The starting design is a nanobody that sits against a Nudix hydrolase domain-containing protein from flowering plants (Mesangiospermae), mainly through CDR1 and CDR3.

Target sequence: MVCMVSRQGRELQRYSKSGSRLVVGCIPYKFNPGEELEKSMEVLVVSSPKGNGLLFPKGGWETDETKKEAASREAREEAGVQGNLERKLGKWKYKSRTYDATYEGIMFPLNVTEELGNWPEMHMRERKWVTVAEAKEGCQHPWMKEALERLVKRLSSTSKSSTTPST

Starting nanobody, numbered sequentially along the chain: QLQLQESGPGLVKPSETLSLTCTVSGGSLKYYKFLWGWIRQPPGKGLEWIGHINSAGITYYNPSLENRVTISVDTSKNQFSLKLSSVTAADTAVYYCARTEWADPDDLHRGQGTLVTVSS

In CDR1, K33 forms salt bridges with target E74, E77, E78 and E121. In CDR3, W102 rests against target Q13, Y15 and R21, while D104 pairs with target K58. All structures and changes in binding here come from computation, not measurement. Each trial makes replacements in the template, the best nanobody so far.

Trial 1 makes W102S and D106I in CDR3. W102 lies against target Q13, Y15, R21 and G60, while D106 only grazes target residues 95 to 98. Predicted affinity falls. No reliable pose emerges, so loss of the broad indole surface is only a plausible cause.

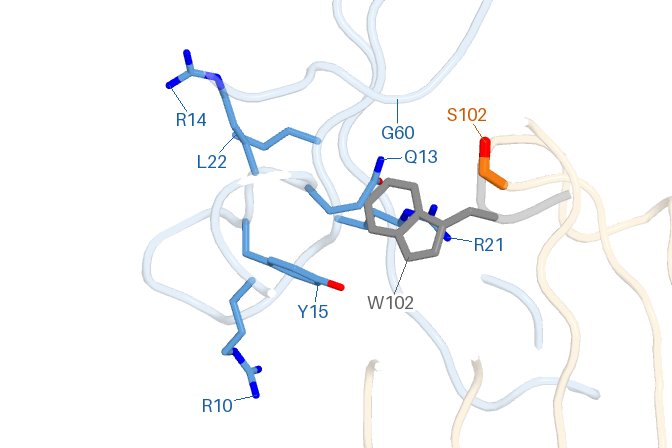
W102S is shown with the old side chain gray, the new one orange, and target residues, including Q13, Y15 and R21, blue. Here and below, any dashes link polar atoms that lie close in one sampled model; the text follows the consensus of the predictions, so the two can differ.

Trial 2 combines K33N, at the target's glutamate cluster, with A103I in CDR3, where alanine touches target V23 and G59. The pair is computed to be strongly unfavorable. The complex cannot be placed with confidence; lost charge, crowding by the branched isoleucine, or both may be responsible.

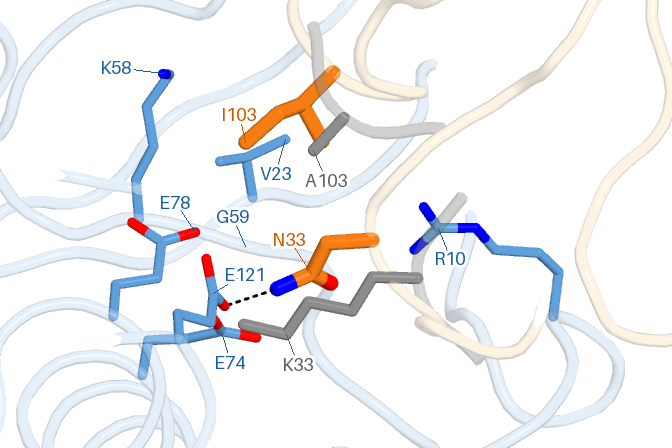
A103I and K33N appear with target V23, G59, E74, E78 and E121.

Trial 3 makes A56T in CDR2 and D104E in CDR3. A56 has no stable contact, and D104 pairs with target K58. Predicted affinity rises, and both replacements enter the template. T56 touches target G9. E104 keeps the salt bridge, meets target L55 and hydrogen-bonds to target Q140 and H141. Its extra methylene probably brings these partners within reach, though T56 may share the credit.

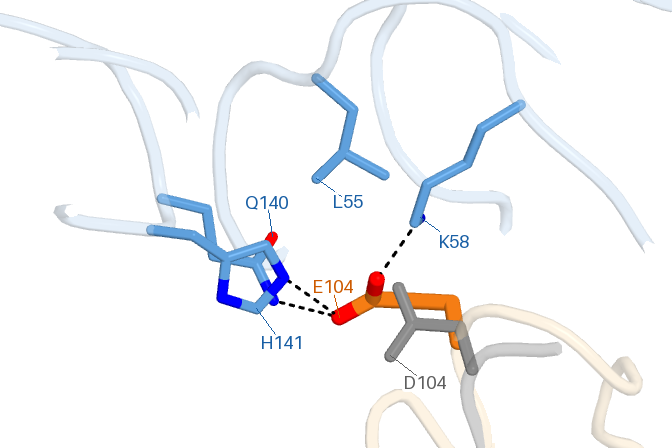
D104E is shown among target L55, K58, Q140 and H141.

Trial 4 tests Y32E and A103M. Y32, in CDR1, hydrogen-bonds to target R73 and E77, and A103 fits against target V23, K58 and G59. The result is a poorer predicted binder. E32 touches only target Q8. M103 spreads to target G60 and Y103, while binder W102 loses target Q13 and Y15. An acid near target E77 may be repelled, and methionine may displace the neighboring tryptophan.

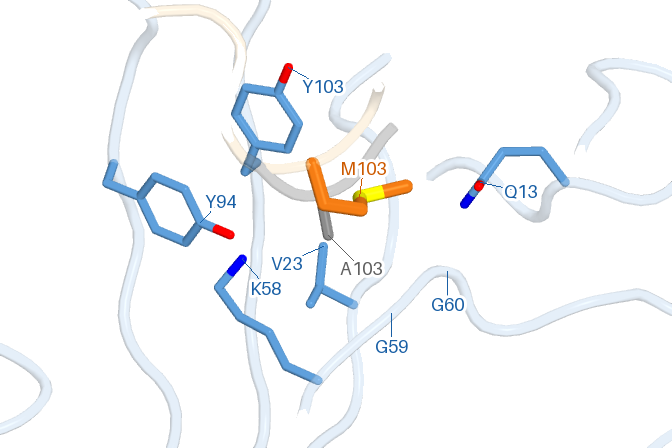
A103M appears beside target V23, K58, G59, G60 and Y103.

Trial 5 makes Y31F in CDR1 and T100A in CDR3. Y31 rests on target P120, E121 and M124, with a hydrogen bond to the glutamate; T100 touches target Y99. The change is computed to be favorable, and both replacements are carried forward. F31 still covers target E121 and M124, A100 retains its contact, and framework W49 gains a hydrogen bond to the backbone of target Y99. The ring at 31 seems to matter more than its hydroxyl, but neither replacement is isolated.

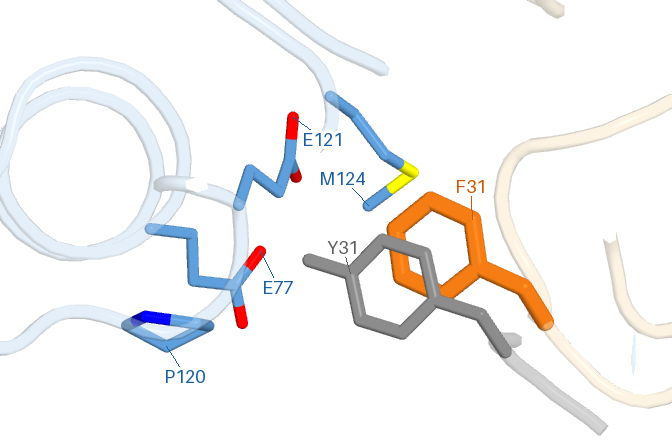
Y31F is drawn with target P120, E121 and M124.

Trial 6 pairs Y32R with L108F. Y32 hydrogen-bonds to target R73 and E77, and L108, in CDR3, leans on target T98 and Y99. Predicted affinity is about unchanged, so the template stays. R32 forms salt bridges with target E62 and E77 but sits near target R73, and F108 keeps only target T98. Repulsion and the loss of binder W49's hydrogen bond may offset the new attractions.

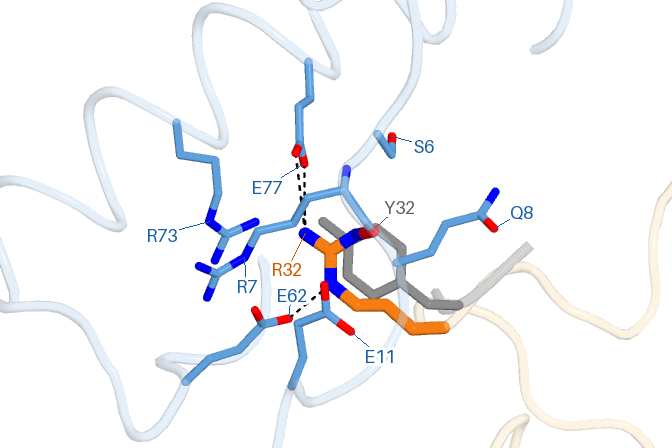
Y32R is shown near target E62, R73 and E77.

Trial 7 introduces F31W and A103P. F31 covers target E121 and M124; A103 sits on target V23, K58 and G59, its backbone hydrogen-bonded to target Y94. By the model, this design is far less likely to bind, and its pose is uncertain. Proline lacks an amide hydrogen and may distort CDR3, while tryptophan may be too large at 31.

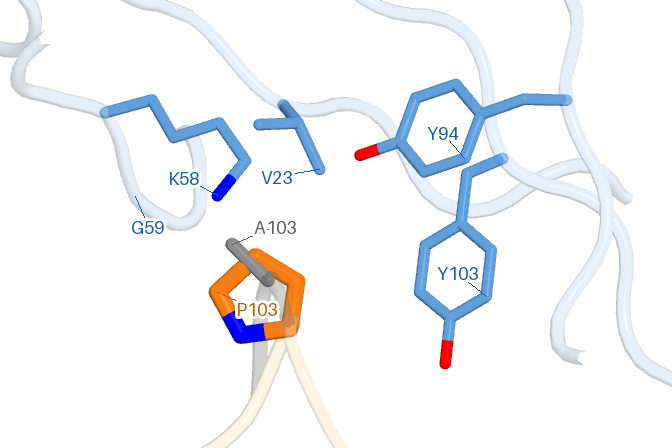
A103P appears with target V23, K58, G59 and Y94.

Trial 8 makes I58S and W102S. I58, in CDR2, touches target R10 and E11, and W102 spans target R10, Q13, Y15 and R21. The replacements are predicted to be damaging. S58 retains only target E11, and S102 makes just a backbone hydrogen bond to target R21. Lost packing is the likely cause, consistent with the earlier serine at 102.

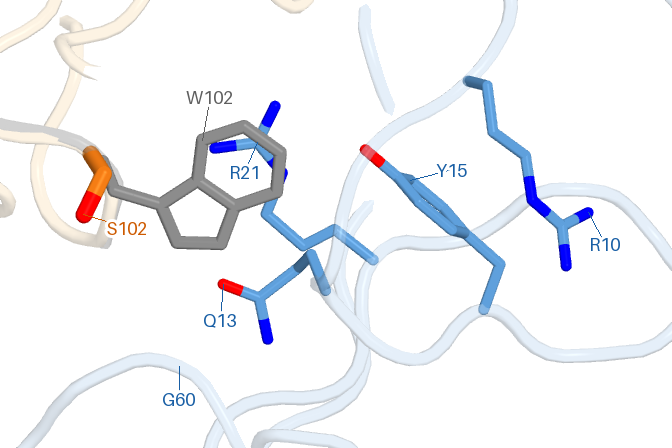
W102S is drawn against target R10, Q13, Y15 and R21.

Trial 9 tests E101Y and D106S in CDR3. E101 pairs with target R125 but lies near target E78; D106 now hydrogen-bonds along target S96, R97 and T98. Predicted affinity falls. Y101 hydrogen-bonds to target E78 and the K58 backbone, and S106 turns to target K50 and Q140. These neutral contacts probably do not repay the lost salt bridge and the aspartate's grip on the loop.

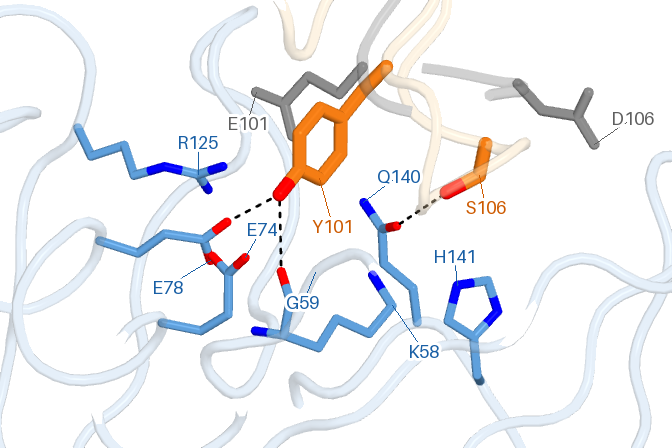
D106S and E101Y are shown with target K58, E78, R125 and Q140.

Trial 10 combines F31Y, K33R, H52D and L108Y. F31 covers target E121 and M124, K33 bridges the glutamate cluster, and both H52, in CDR2, and L108 touch target Y99. This is a much poorer predicted binder. Y31 hydrogen-bonds to target S6 and E121, D52 hydrogen-bonds to target Y99, and Y108 makes little contact. R33 loses target E77 and approaches target R125. Arginine may fit the cluster less well than lysine, though any of the replacements could contribute.

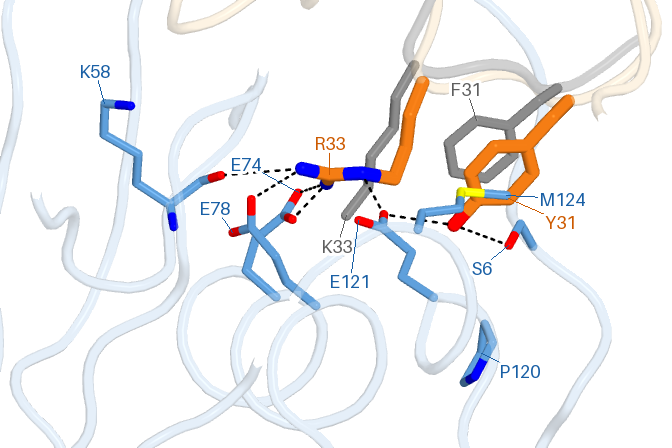
K33R and F31Y appear among target S6, E74, E78, E121 and M124.

Trial 11 makes K33G and I58D. K33 pairs with the target's glutamates, and I58 rests on target R10 and E11. Predicted affinity falls sharply, with no dependable pose to inspect. Glycine presumably leaves the acidic cluster without its partner, and aspartate may be unwelcome beside target E11.

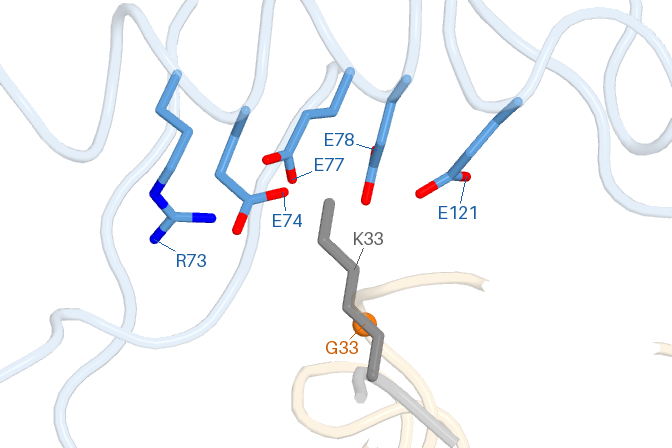
K33G is shown with target R73, E74, E77, E78 and E121.

Trial 12 tries I58Q and W102Y. I58 contacts target R10 and E11, while W102 lies across target R10, Q13, Y15 and R21. The pair is predicted to be tolerated, with no clear gain, and the template is kept. Q58 has no lasting contact. Y102 meets target Q13, R21 and G60 and preserves the backbone hydrogen bond to target Y103. Another aromatic ring apparently serves at 102, and the contacts at 58 look dispensable.

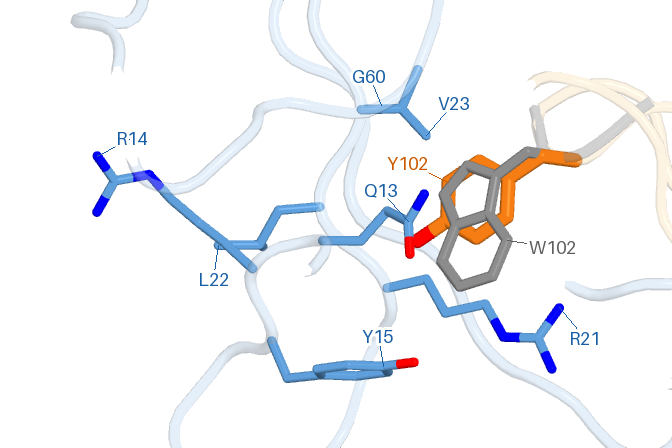
W102Y is drawn beside target Q13, Y15, R21 and G60.

Trial 13 makes F31S and Y60K. F31 lies on target E121 and M124; Y60, in CDR2, only brushes target R10, R21, Y99 and D100. The model finds this design less likely to bind. S31 leaves the ring's former partners, and K60 puts positive charge near target R21. Both lost packing and repulsion are plausible costs.

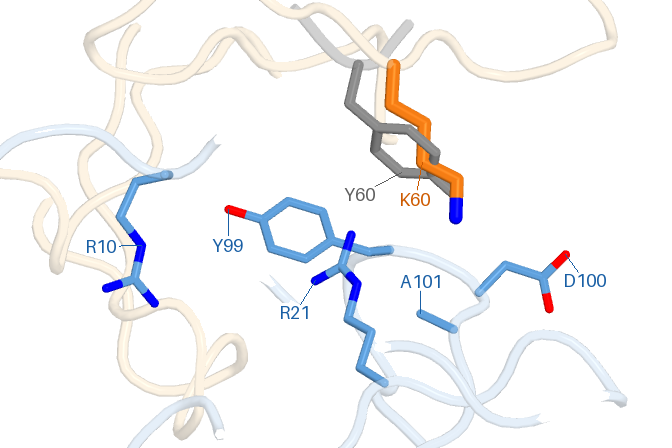
Y60K appears near target R10, R21, Y99 and D100.

Trial 14 combines K33N with A103Q, P105L and D107Y in CDR3. K33 holds the glutamate cluster, and A103 touches target V23, K58 and G59. P105 rests on target S96, Y99 and Y103, and D107 hydrogen-bonds to target S48. The set is computed to be highly unfavorable and yields no trustworthy pose. Removing the lysine's charge while enlarging closely fitted CDR3 residues may disrupt both loops' contacts.

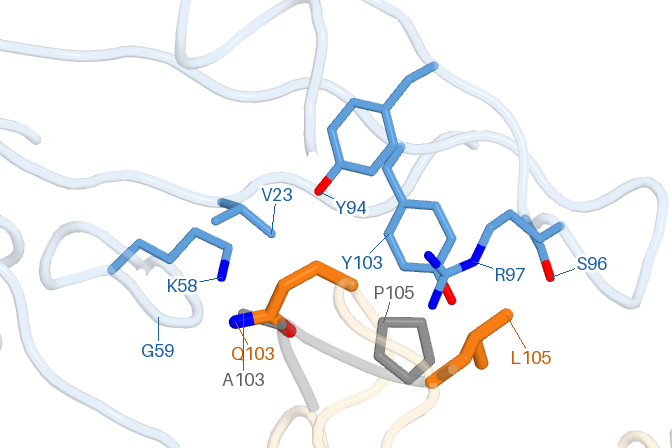
A103Q and P105L are shown with target V23, K58, S96 and Y103.

Trial 15 makes K30S, Y32R, Y60H and L108F. K30, in CDR1, has no stable contact, Y32 hydrogen-bonds to target R73 and E77, Y60 skims the surface, and L108 touches target T98 and Y99. The combination is predicted to be advantageous and becomes the template. S30 stays free, R32 bridges target E62 and E77, H60 hydrogen-bonds to target Y15, and F108 rests on target T98. Since Y32R and L108F together are neutral in trial 6, the gain seems to need H60's new bond, the removal of K30's charge, or both.

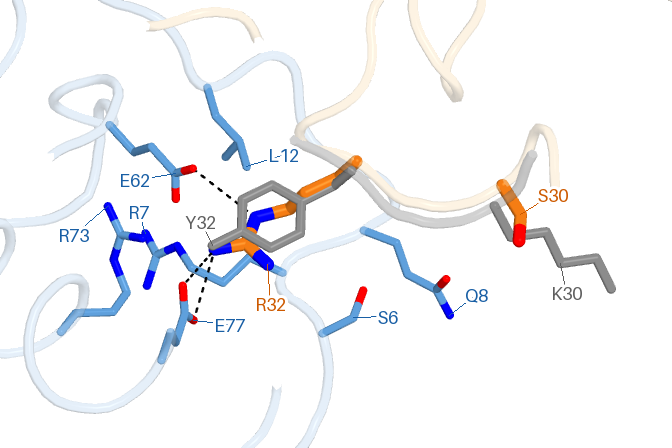
Y32R and K30S are drawn with target Q8, E62, R73 and E77.

Trial 16 tests R32K and D107N. R32 pairs with target E62 and E77, and D107 hydrogen-bonds to target S48, N52 and the K50 backbone. The result is a poorer predicted binder. K32 keeps only the bridge to target E62, and N107 leaves its loop for target Q140. Arginine's broad head may span the glutamates better, and the loop may prefer a charged acceptor to an amide.

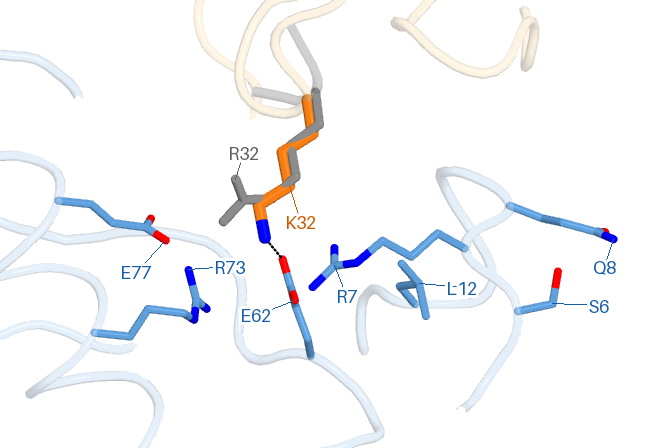
R32K appears beside target E62, R73 and E77.

Trial 17 makes F31R and K33H. F31 covers target E121 and M124, and K33 bridges target E74, E77 and E121. Predicted affinity falls. R31 makes only glancing contact, and H33 offers a hydrogen bond to target E77 without salt bridges. Histidine is probably too short and too weakly charged to replace lysine, and losing the ring at 31 may add to the cost.

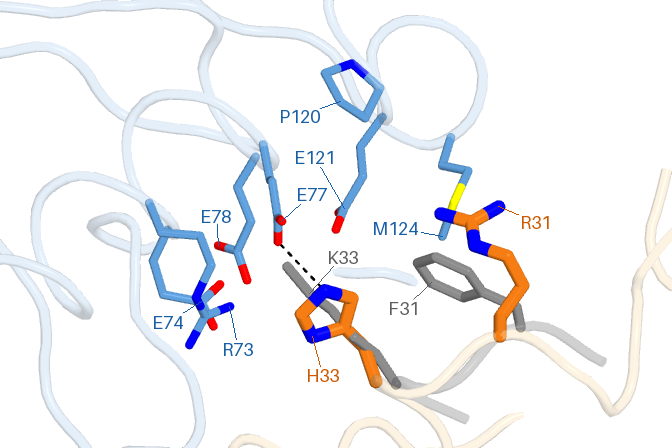
K33H and F31R are shown among target E74, E77, E121 and M124.

Trial 18 combines F31V, H52F, D106T and F108Y. F31 touches target E121 and M124, H52 contacts target R21 and Y99, D106 grips target S96 to T98, and F108 rests on target T98. The set is predicted to be severely damaging. The nanobody shifts, V31 nearly loses contact, T106 moves to target Q140, and binder R32 loses target E77. F52 and Y108 keep their packing, though F52 lacks the hydrogen bond to target R21. Weakening several anchors together may explain the shift.

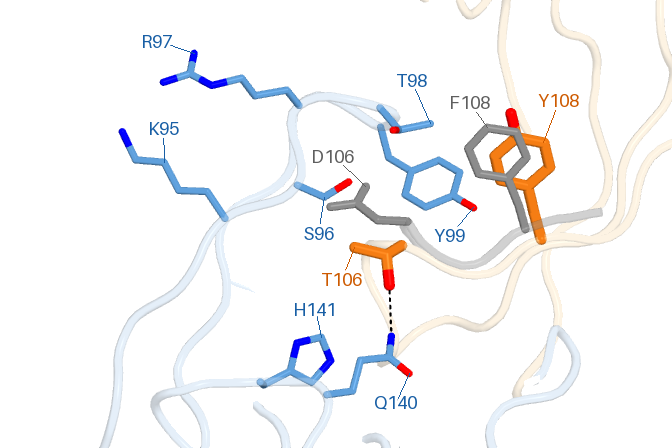
D106T and F108Y appear with target S96, R97, T98 and Q140.

The best design overall is the template from trial 15, carrying K30S, Y31F, Y32R, A56T, Y60H, T100A, D104E and L108F. It is a far better predicted binder than the start, with moderate confidence in its modelled interface.

Final sequence: QLQLQESGPGLVKPSETLSLTCTVSGGSLSFRKFLWGWIRQPPGKGLEWIGHINSTGITHYNPSLENRVTISVDTSKNQFSLKLSSVTAADTAVYYCARAEWAEPDDFHRGQGTLVTVSS

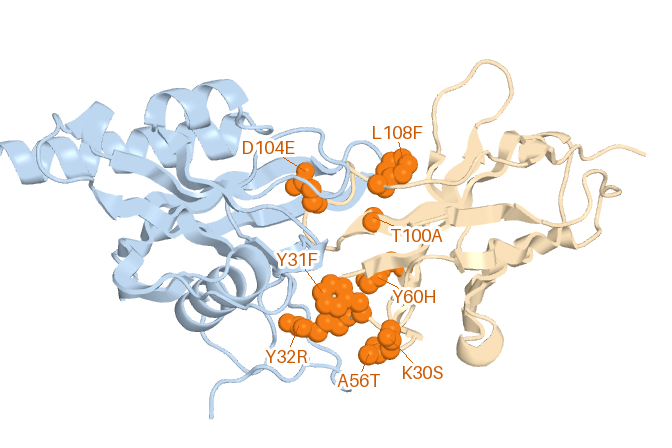
The whole final complex shows the target in pale blue and the nanobody in pale orange, with side chains that differ from the start as orange spheres.

Because replacements come in groups, preferences at single positions remain inferences. In CDR1, the predictions favor lysine at 33 for the target's glutamate cluster and a phenyl ring at 31 against target E121 and M124. Position 32 accepts arginine or tyrosine, both of which reach target E77. In CDR2, histidine at 60 can hydrogen-bond to target Y15.

In CDR3, they favor an aromatic residue at 102 over target Q13 and R21, a small alanine at 103, and glutamate at 104 to reach target K58, Q140 and H141. Aspartates at 106 and 107 suit the hydrogen-bond donors of the target loops around T98 and S48. The predictions argue against replacing K33, giving up the rings at 31 or 102, putting bulk or proline at 103, neutralizing the CDR3 acids, or placing an acid at 32 or a lysine at 60.